# Side-chain changes in a minibinder against FlgB

The target was the flagellar basal body rod protein FlgB from unclassified Planctomycetota.

Target sequence: MAESARIAEYLEAGLRASSLRQAVIANNIANMATPGFRRSTLPFEKAFAEAVARGKPVDHQAVLRHIVQPRTGDLNPFGNDVHIDTEVGELVKNSMLYTTYARLLNRMYRQMELAMAPPGA

Starting binder: MSEEEEEKLTREEILEVIKEAAKDNKRPIIDYGIRSGRHKEDIMEYFEENLELLFELVLPIVDADEGAEEIEIDDEDILEEFEKVYDKFDKK

Backbone model:
């Protein structure tokens, strides 16, 4: 009965999480010449999958708590760990996920619209 | 009005959407790999890993009520198309 609404909510949450990660990556890129800056990442996939498996809502504030500074990369000449090829790779990976959520959500909404249409409309 | 049972997204529809999203990102992935100085095989593996991640993350959303069975992923034509684009348009 409410399964389609629940699925749409998860797809919306995935879309919002991937949009937030795009902003995180953009912030890294904006600071590629900032001395002492440390890049952040947003590895939301595991927590998202766990919420889905348990039938629990995805809490947007909990997603924010998964923003981390891994500190695993070499420092560039400015003394920060931003490398443009790394950030572009993360952006491309995130784009695939964002596109998938967006297309599925659009398909879900179109199916819901057809199911709600009055007879003869 | 009685509430009709909604037609769910099928596993096949999800697979199709995932494949289309992957196909849309062929060029950015190739550009990323070349810019990073990576060999073709590494770029192909990166693409395949991201495709697998999409399946692992997305399928449970719509298979939560189960009945899901393992579907053989026909990714061979996607990988061949990716390689063709790499060989033809990856350089400037």
């Amino acid at each position: 009965m409410a399964e389609s609404a629940r699925i749409a909510e998860y797809l919306e949450a995935g879309l919002r999480a991937s949009s937030l990660r795009q902003a995180v990556i953009a912030n890294n890129i904006a600071n590629m010449a900032t001395p002492g800056f440390r890049r952040s990442t947003l590895p939301f996939e595991k927590a998202f999958a766990e919420a889905v498996a348990r039938g629990k809502p995805v809490d947007h504030q909990a997603v924010l708590r998964h923003i981390v500074q891994p500190r695993t990369g070499d420092l560039n000449p400015f003394g920060n760990d931003v490398h443009i090829d790394t950030e572009v790779g993360e952006l491309v990976k995130n784009s695939m996920l964002y596109t998938t959520y967006a297309r599925l959500l659009n398909r879900m909404y179109r199916q819901m619209e057809l199911a709600m249409a009055p007879p003869g409309a | 009005m009685s509430e009709e049972e909604e037609e769910k997204l099928t596993r096949e529809e999800i697979l199709e959407v995932i494949k289309e999203a992957a196909k849309d990102n062929k060029r950015p992935i190739i550009d990323y790999g070349i810019r990073s100085g990576r060999h073709k095989e590494d770029i192909m593996e990166y693409f395949e890993e991201n495709l697998e991640l999409l399946f692992e993350l997305v399928l449970p959303i719509v298979d939560a009520d189960e009945g899901a069975e393992e579907i053989e992923i026909d990714d061979e034509d996607i990988l061949e198309e990716f390689e063709k684009v790499y060989d033809k348009f990856d350089k400037k």

All structures and binding effects described here were computed, and none was measured in a lab.

## Binder helix 2 and its surroundings

The first step, A21G, was predicted to destabilize the complex. Binder Ala21 in helix 2 had rested against target Thr99 and Thr100, whereas glycine only grazed Thr99 and Arg103. Losing the methyl group probably cost both packing and helix stability, and the starting sequence remained the working design.

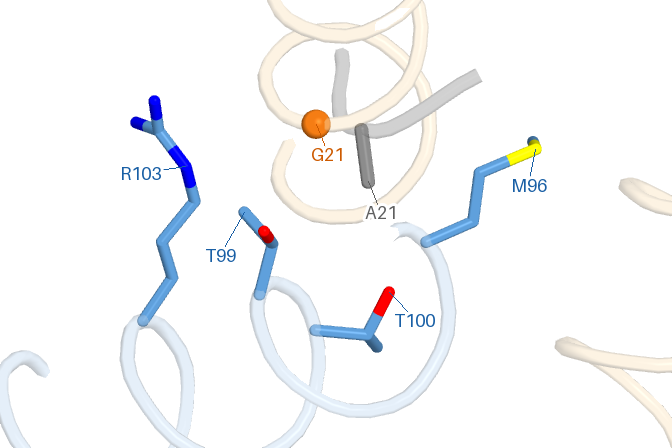
A21G near target Thr99, Thr100 and Arg103, with the old side chain gray, the new one orange and target residues blue. The close-ups each come from a single predicted structure, whose polar contacts are dashed; the description keeps to bonds found in a majority of the models.

When E7R and A21H were modeled together, the complex was strongly destabilized, and no reliable binding pose emerged. Binder Glu7, in a loop, had only brushed target Gln111, so I suspected that histidine was too bulky for the alanine's site.

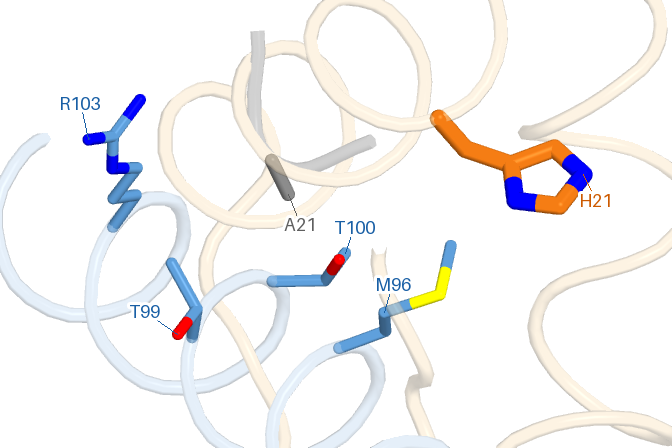
A21H laid onto the earlier pose, beside target Met96, Thr99, Thr100 and Arg103.

The way I saw it, E6T with A21H was a large loss for predicted binding. Binder Glu6 in helix 1 had no lasting target contact, yet the binder again could not be placed with confidence. Histidine was common to both failures, which strengthened the suspicion, although it was never tested alone.

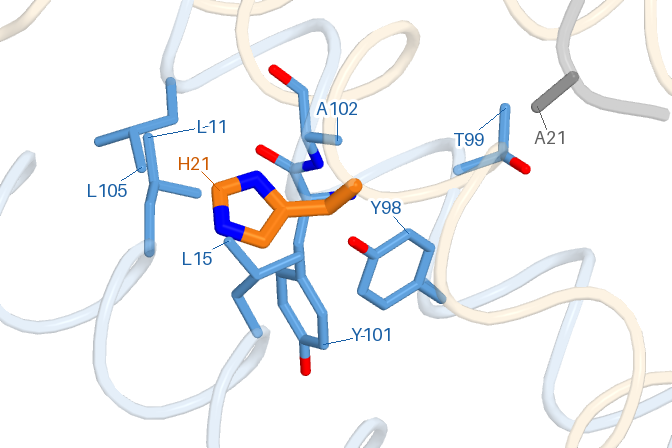
A21H from this variant, overlaid on the earlier pose with target Leu11, Tyr98, Thr99 and Tyr101.

The V17Y, I29N and D65Y variant was one to drop, with far worse predicted binding. Binder Val17 had sat against target Thr100, Arg103 and Leu104, binder Ile29 against target Val92 and Met96, and binder Asp65 near the like charge of target Glu3. Crowding at 17 or polarity at 29 could have been responsible, but there was no dependable pose to check.

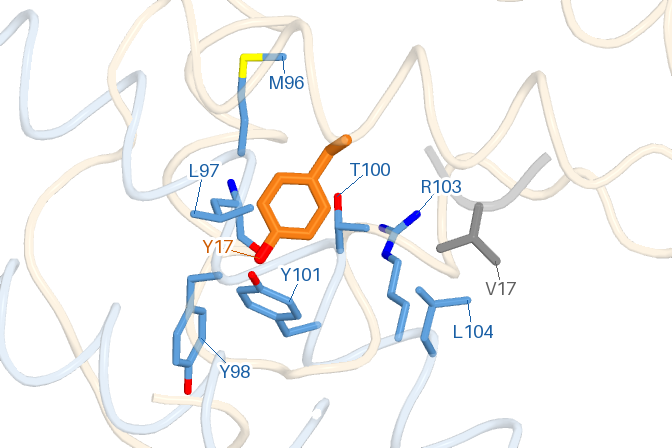
V17Y superimposed on the earlier pose, near target Thr100, Arg103 and Leu104.

When I34L was introduced, predicted binding improved, and this became the working design. Neither side chain at this helix 2 position kept contact with FlgB, and binder Lys8 lost its salt bridge to target Glu3, so the contacts did not explain the gain. Leucine's greater preference for helices may have helped.

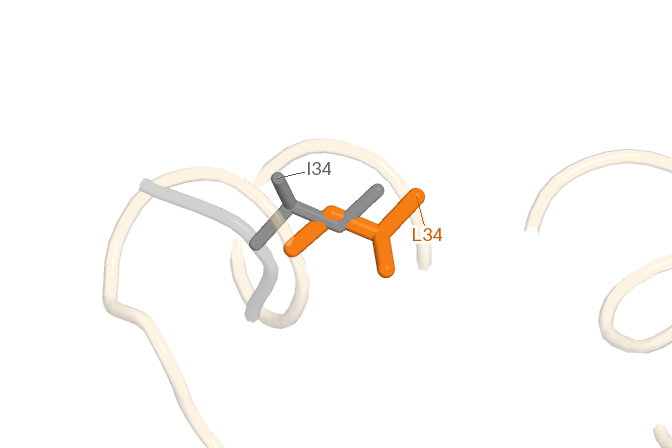
I34L, with no target residue close enough to draw.

## Helix 3, the loop and the start of helix 2

The predicted outcome of V58Y, I61L and V62W was a much less stable complex. In binder helix 3, Tyr58 reached beyond valine's partner, target Thr100, to Leu11, Tyr101 and Leu104, and hydrogen bonded to the Leu97 backbone. However, binder Leu61 kept only Ile7, Tyr10 and Val52 of isoleucine's target partners, losing Leu11 and Phe48. Binder Trp62 found no steady partner, and helix 2 lost some packing. The added bulk may have shifted the helices out of place.

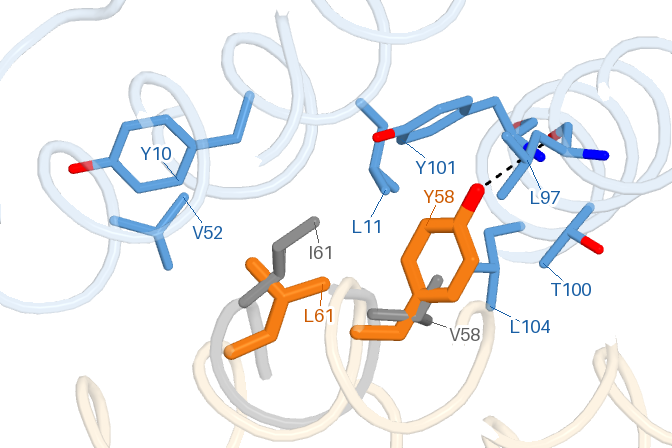
I61L and V58Y among target Tyr10, Leu11, Val52, Leu97 and Tyr101.

When K8I and I14V were modeled, the complex was stabilized, and both were carried forward. Binder Lys8 in the loop had been left without a steady partner, while isoleucine lay against target Ser4, Met108 and Gln111. Binder Val14 settled onto target Leu104, which the larger isoleucine had only skimmed. Better nonpolar packing from either substitution plausibly outweighed the polar links lost to target Arg103 and Ser95.

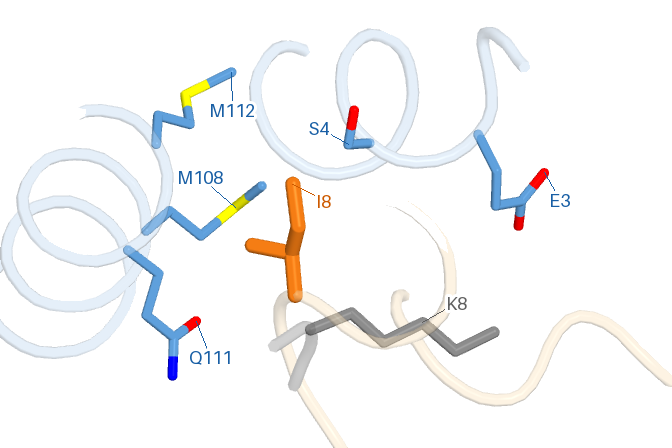
K8I beside target Ser4, Met108, Gln111 and Met112.

I read L9M, S36K and L53I as a large loss for predicted binding. Binder Met9 retained leucine's contacts with target Leu104, Arg107 and Met108, and binder Lys36 made fuller contact with target Asp85 than serine had. Binder Ile53, though, gave up leucine's hold on target Glu45 and Lys93. That made L53I my main suspect, since branching close to the backbone changes where a side chain can reach.

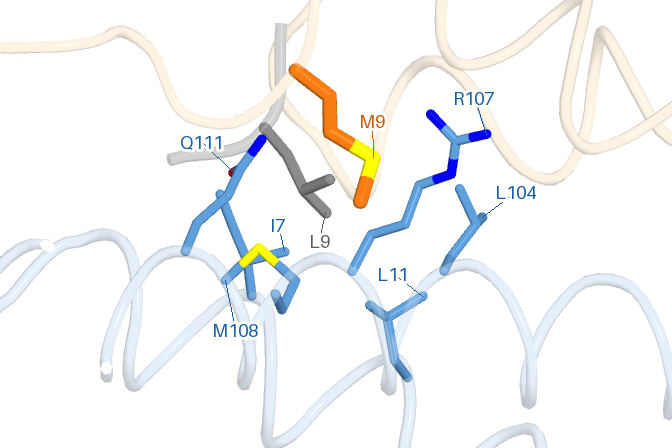
L9M near target Leu104, Arg107 and Met108.

The I61E and E66M variant was a drop, predicted to bind far worse and lacking a credible pose. Binder Glu66 had made no steady contact, but binder Ile61 had nestled among target Ile7, Tyr10, Leu11, Phe48 and Val52. Burying a carboxylate in that hydrophobic pocket was the likely problem.

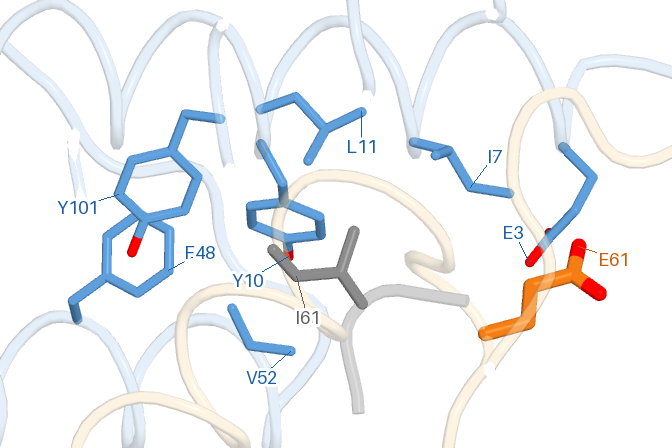
I61E laid onto the earlier pose, among target Ile7, Tyr10, Leu11, Phe48 and Val52.

When E13D, V17W and L54Y entered the working design, predicted binding weakened sharply, leaving no trustworthy pose. Binder Glu13 had hydrogen bonded to target Gln111. Binder Val17 had fitted against target Thr100, Arg103, Leu104 and Arg107, and binder Leu54 against target Met96 and Leu97. Either aromatic ring could have overfilled its site.

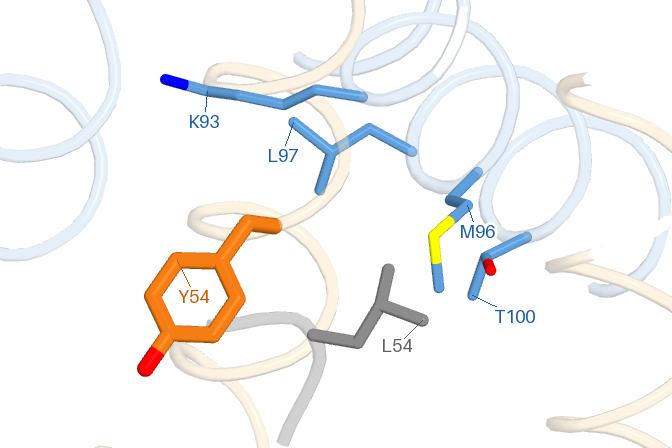
L54Y overlaid on the earlier pose, near target Lys93, Met96, Leu97 and Thr100.

The computed outcome of E16D was an essentially unchanged complex, so glutamate stayed. Binder Glu16 had formed a salt bridge with target Arg107, which the shorter aspartate did not maintain. That bridge apparently contributed little, as is common when water competes for both charges.

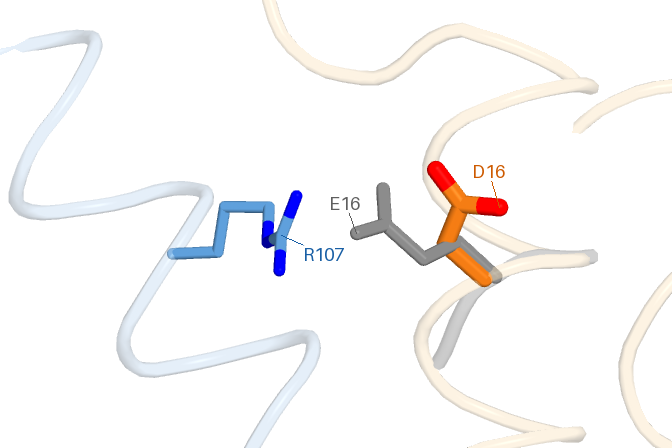
E16D and target Arg107.

When E5K, I8Q and L57R were modeled, the complex was destabilized. Binder Lys5 gained only a glancing contact with target Ala115. Binder Gln8 lost isoleucine's packing on target Ser4 and Met108 and hardly reached Gln111, while binder Arg57 kept target Glu45 but lost Leu97. Trading hydrophobic side chains for polar ones probably explained the decline.

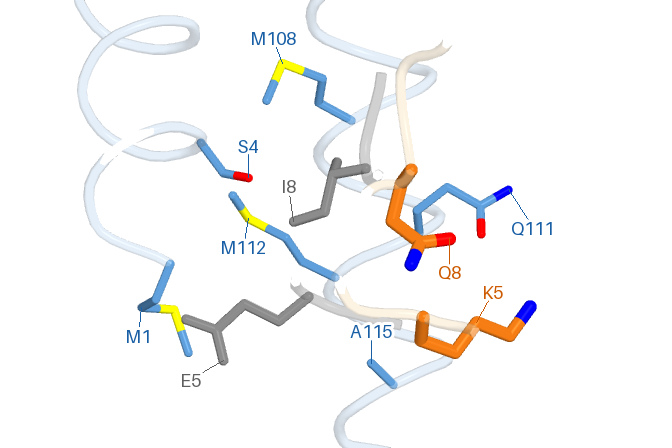
I8Q and E5K near target Ser4, Met108, Gln111 and Ala115.

## Along the target helix from Val92 to Gln111

To my eye, V17I with A22V was a loss for predicted binding. Binder Val22 pressed more closely on target Met96 than alanine had, but binder Ile17 lost target Thr100, and binder Val62 came off target Ile7. Even modest extra bulk on helix 2 may have altered the fit, though the two substitutions could not be separated.

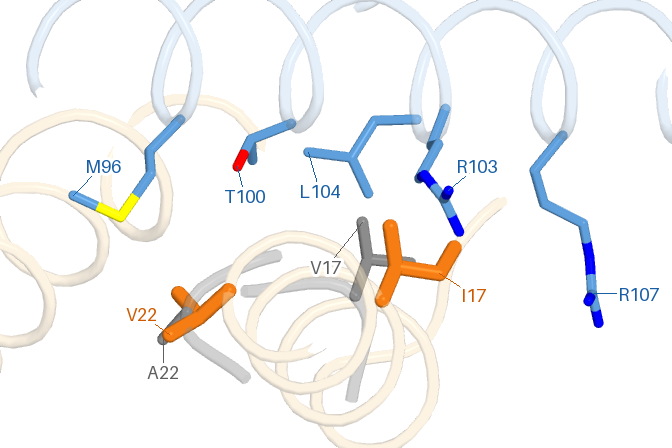
V17I and A22V facing target Met96, Thr100, Arg103 and Leu104.

The A21T and V58M variant was a keeper, predicted to bind better, and became the working design. Binder Ala21 had been touching target Thr100, while threonine met target Thr99 and hydrogen bonded to Arg103. Binder Met58 kept valine's contacts with target Thr100 and Tyr101 and extended to Leu104. Some packing on target Val92 and Leu11 was lost. Compact threonine and flexible methionine may have fitted where the earlier histidine and tyrosine rings were awkward, but neither earned the credit alone.

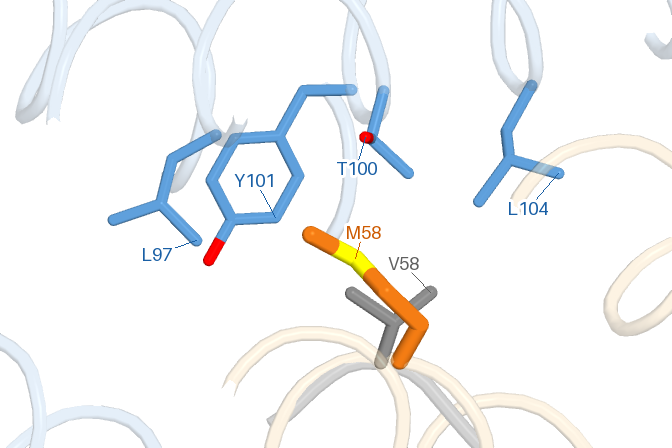
V58M beside target Leu97, Thr100, Tyr101 and Leu104.

When I18L, I29V and A64S were introduced, predicted binding hardly moved, and none was kept. The original binder residues had only grazed the target, at Thr100 for Ile18, Val92 and Met96 for Ile29, and Val52 for Ala64. Their replacements touched it lightly or not at all, so there was apparently little to lose.

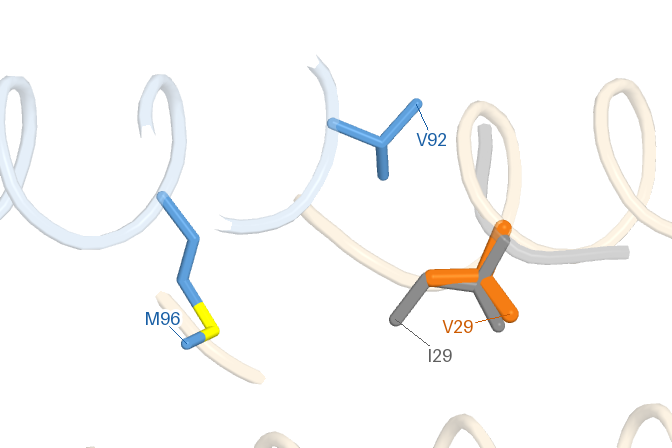
I29V near target Val92 and Met96.

The modeled outcome of L9M, L54V and A64L was a less stable complex. Binder Met9 lost target Arg107, and binder Leu64 found no lasting partner. Binder Val54 still met target Leu97 and Thr100 but no longer reached Met96, and neighboring binder Leu53 lost packing too. Shortening position 54 was a plausible cause, although L9M had now appeared in two losing variants.

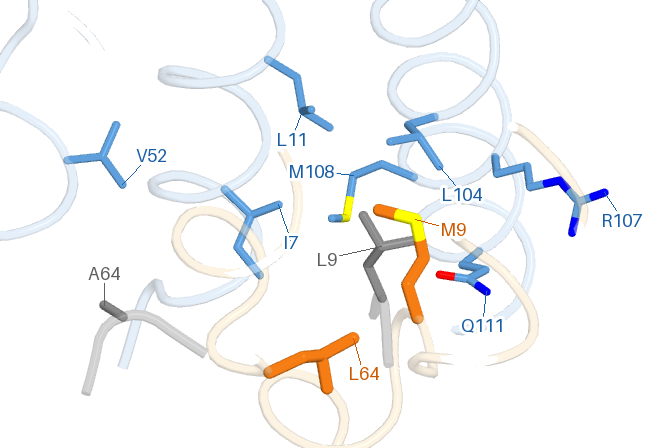
L9M and A64L with target Val52, Leu104, Arg107 and Met108.

When E13D, N25A and D90S were modeled, the complex was stabilized, and all three were retained. Binder Asp13 preserved glutamate's contacts with target Arg107 and Gln111 and added a salt bridge to that arginine. Binder Ala25 lay against target Met96 as asparagine had, perhaps offering a better nonpolar match, while binder position 90 in helix 4 still made no steady contact. No single substitution could be credited, but the result suggested that the aromatics had caused the earlier failure involving E13D.

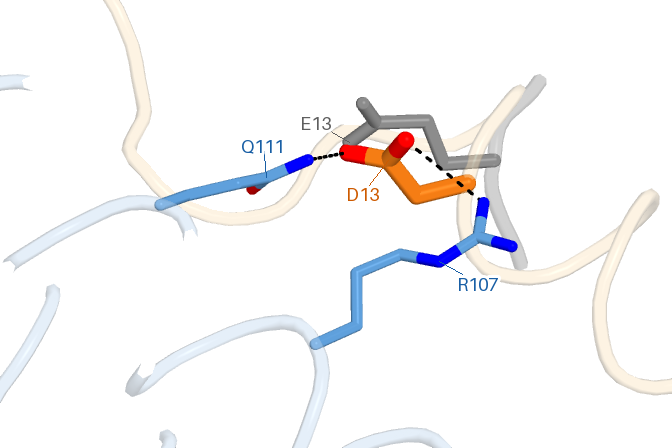
E13D beside target Arg107 and Gln111.

## The whole interface

That step gave the best design, predicted to bind far better than the start. It carried K8I, E13D, I14V, A21T, N25A, I34L, V58M and D90S.

Final binder: MSEEEEEILTREDVLEVIKETAKDAKRPIIDYGLRSGRHKEDIMEYFEENLELLFELMLPIVDADEGAEEIEIDDEDILEEFEKVYDKFSKK

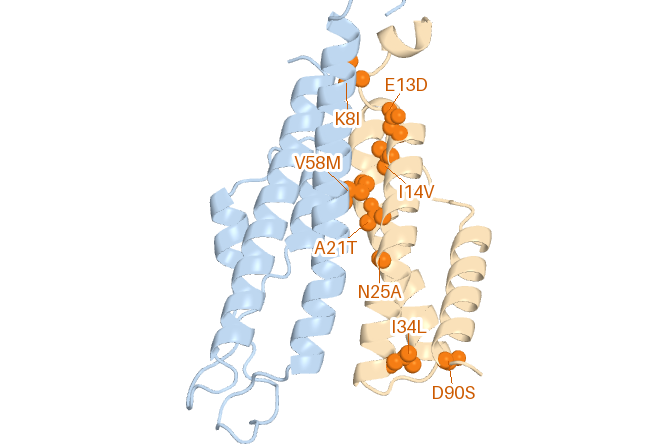
The final complex, with the target pale blue, the binder pale orange and side chains that differ from the start as orange spheres.

The predictions favored a mostly aliphatic binding face. Binder Ile61 filled the pocket around target Tyr10 and Phe48, and binder Leu53, Leu54, Leu57 and Met58 covered target Glu45 and the stretch from Met96 to Leu104. In the binder loop, Ile8 and Leu9 extended that packing toward target Met108.

On binder helix 2, the favored side chains were compact: Val14, Val17, Thr21 and Ala25. Acidic binder residues such as Asp13 and Asp24 paired with target Arg107 and Arg103, although the bridge from binder Glu16 appeared dispensable.

The predictions disfavored glycine or histidine at binder position 21, larger residues at 17, aromatics at 54 or 58, a charge at 61, and polar replacements at 8 or 57. Apart from glycine, those warnings came from combined substitutions and remained inferences.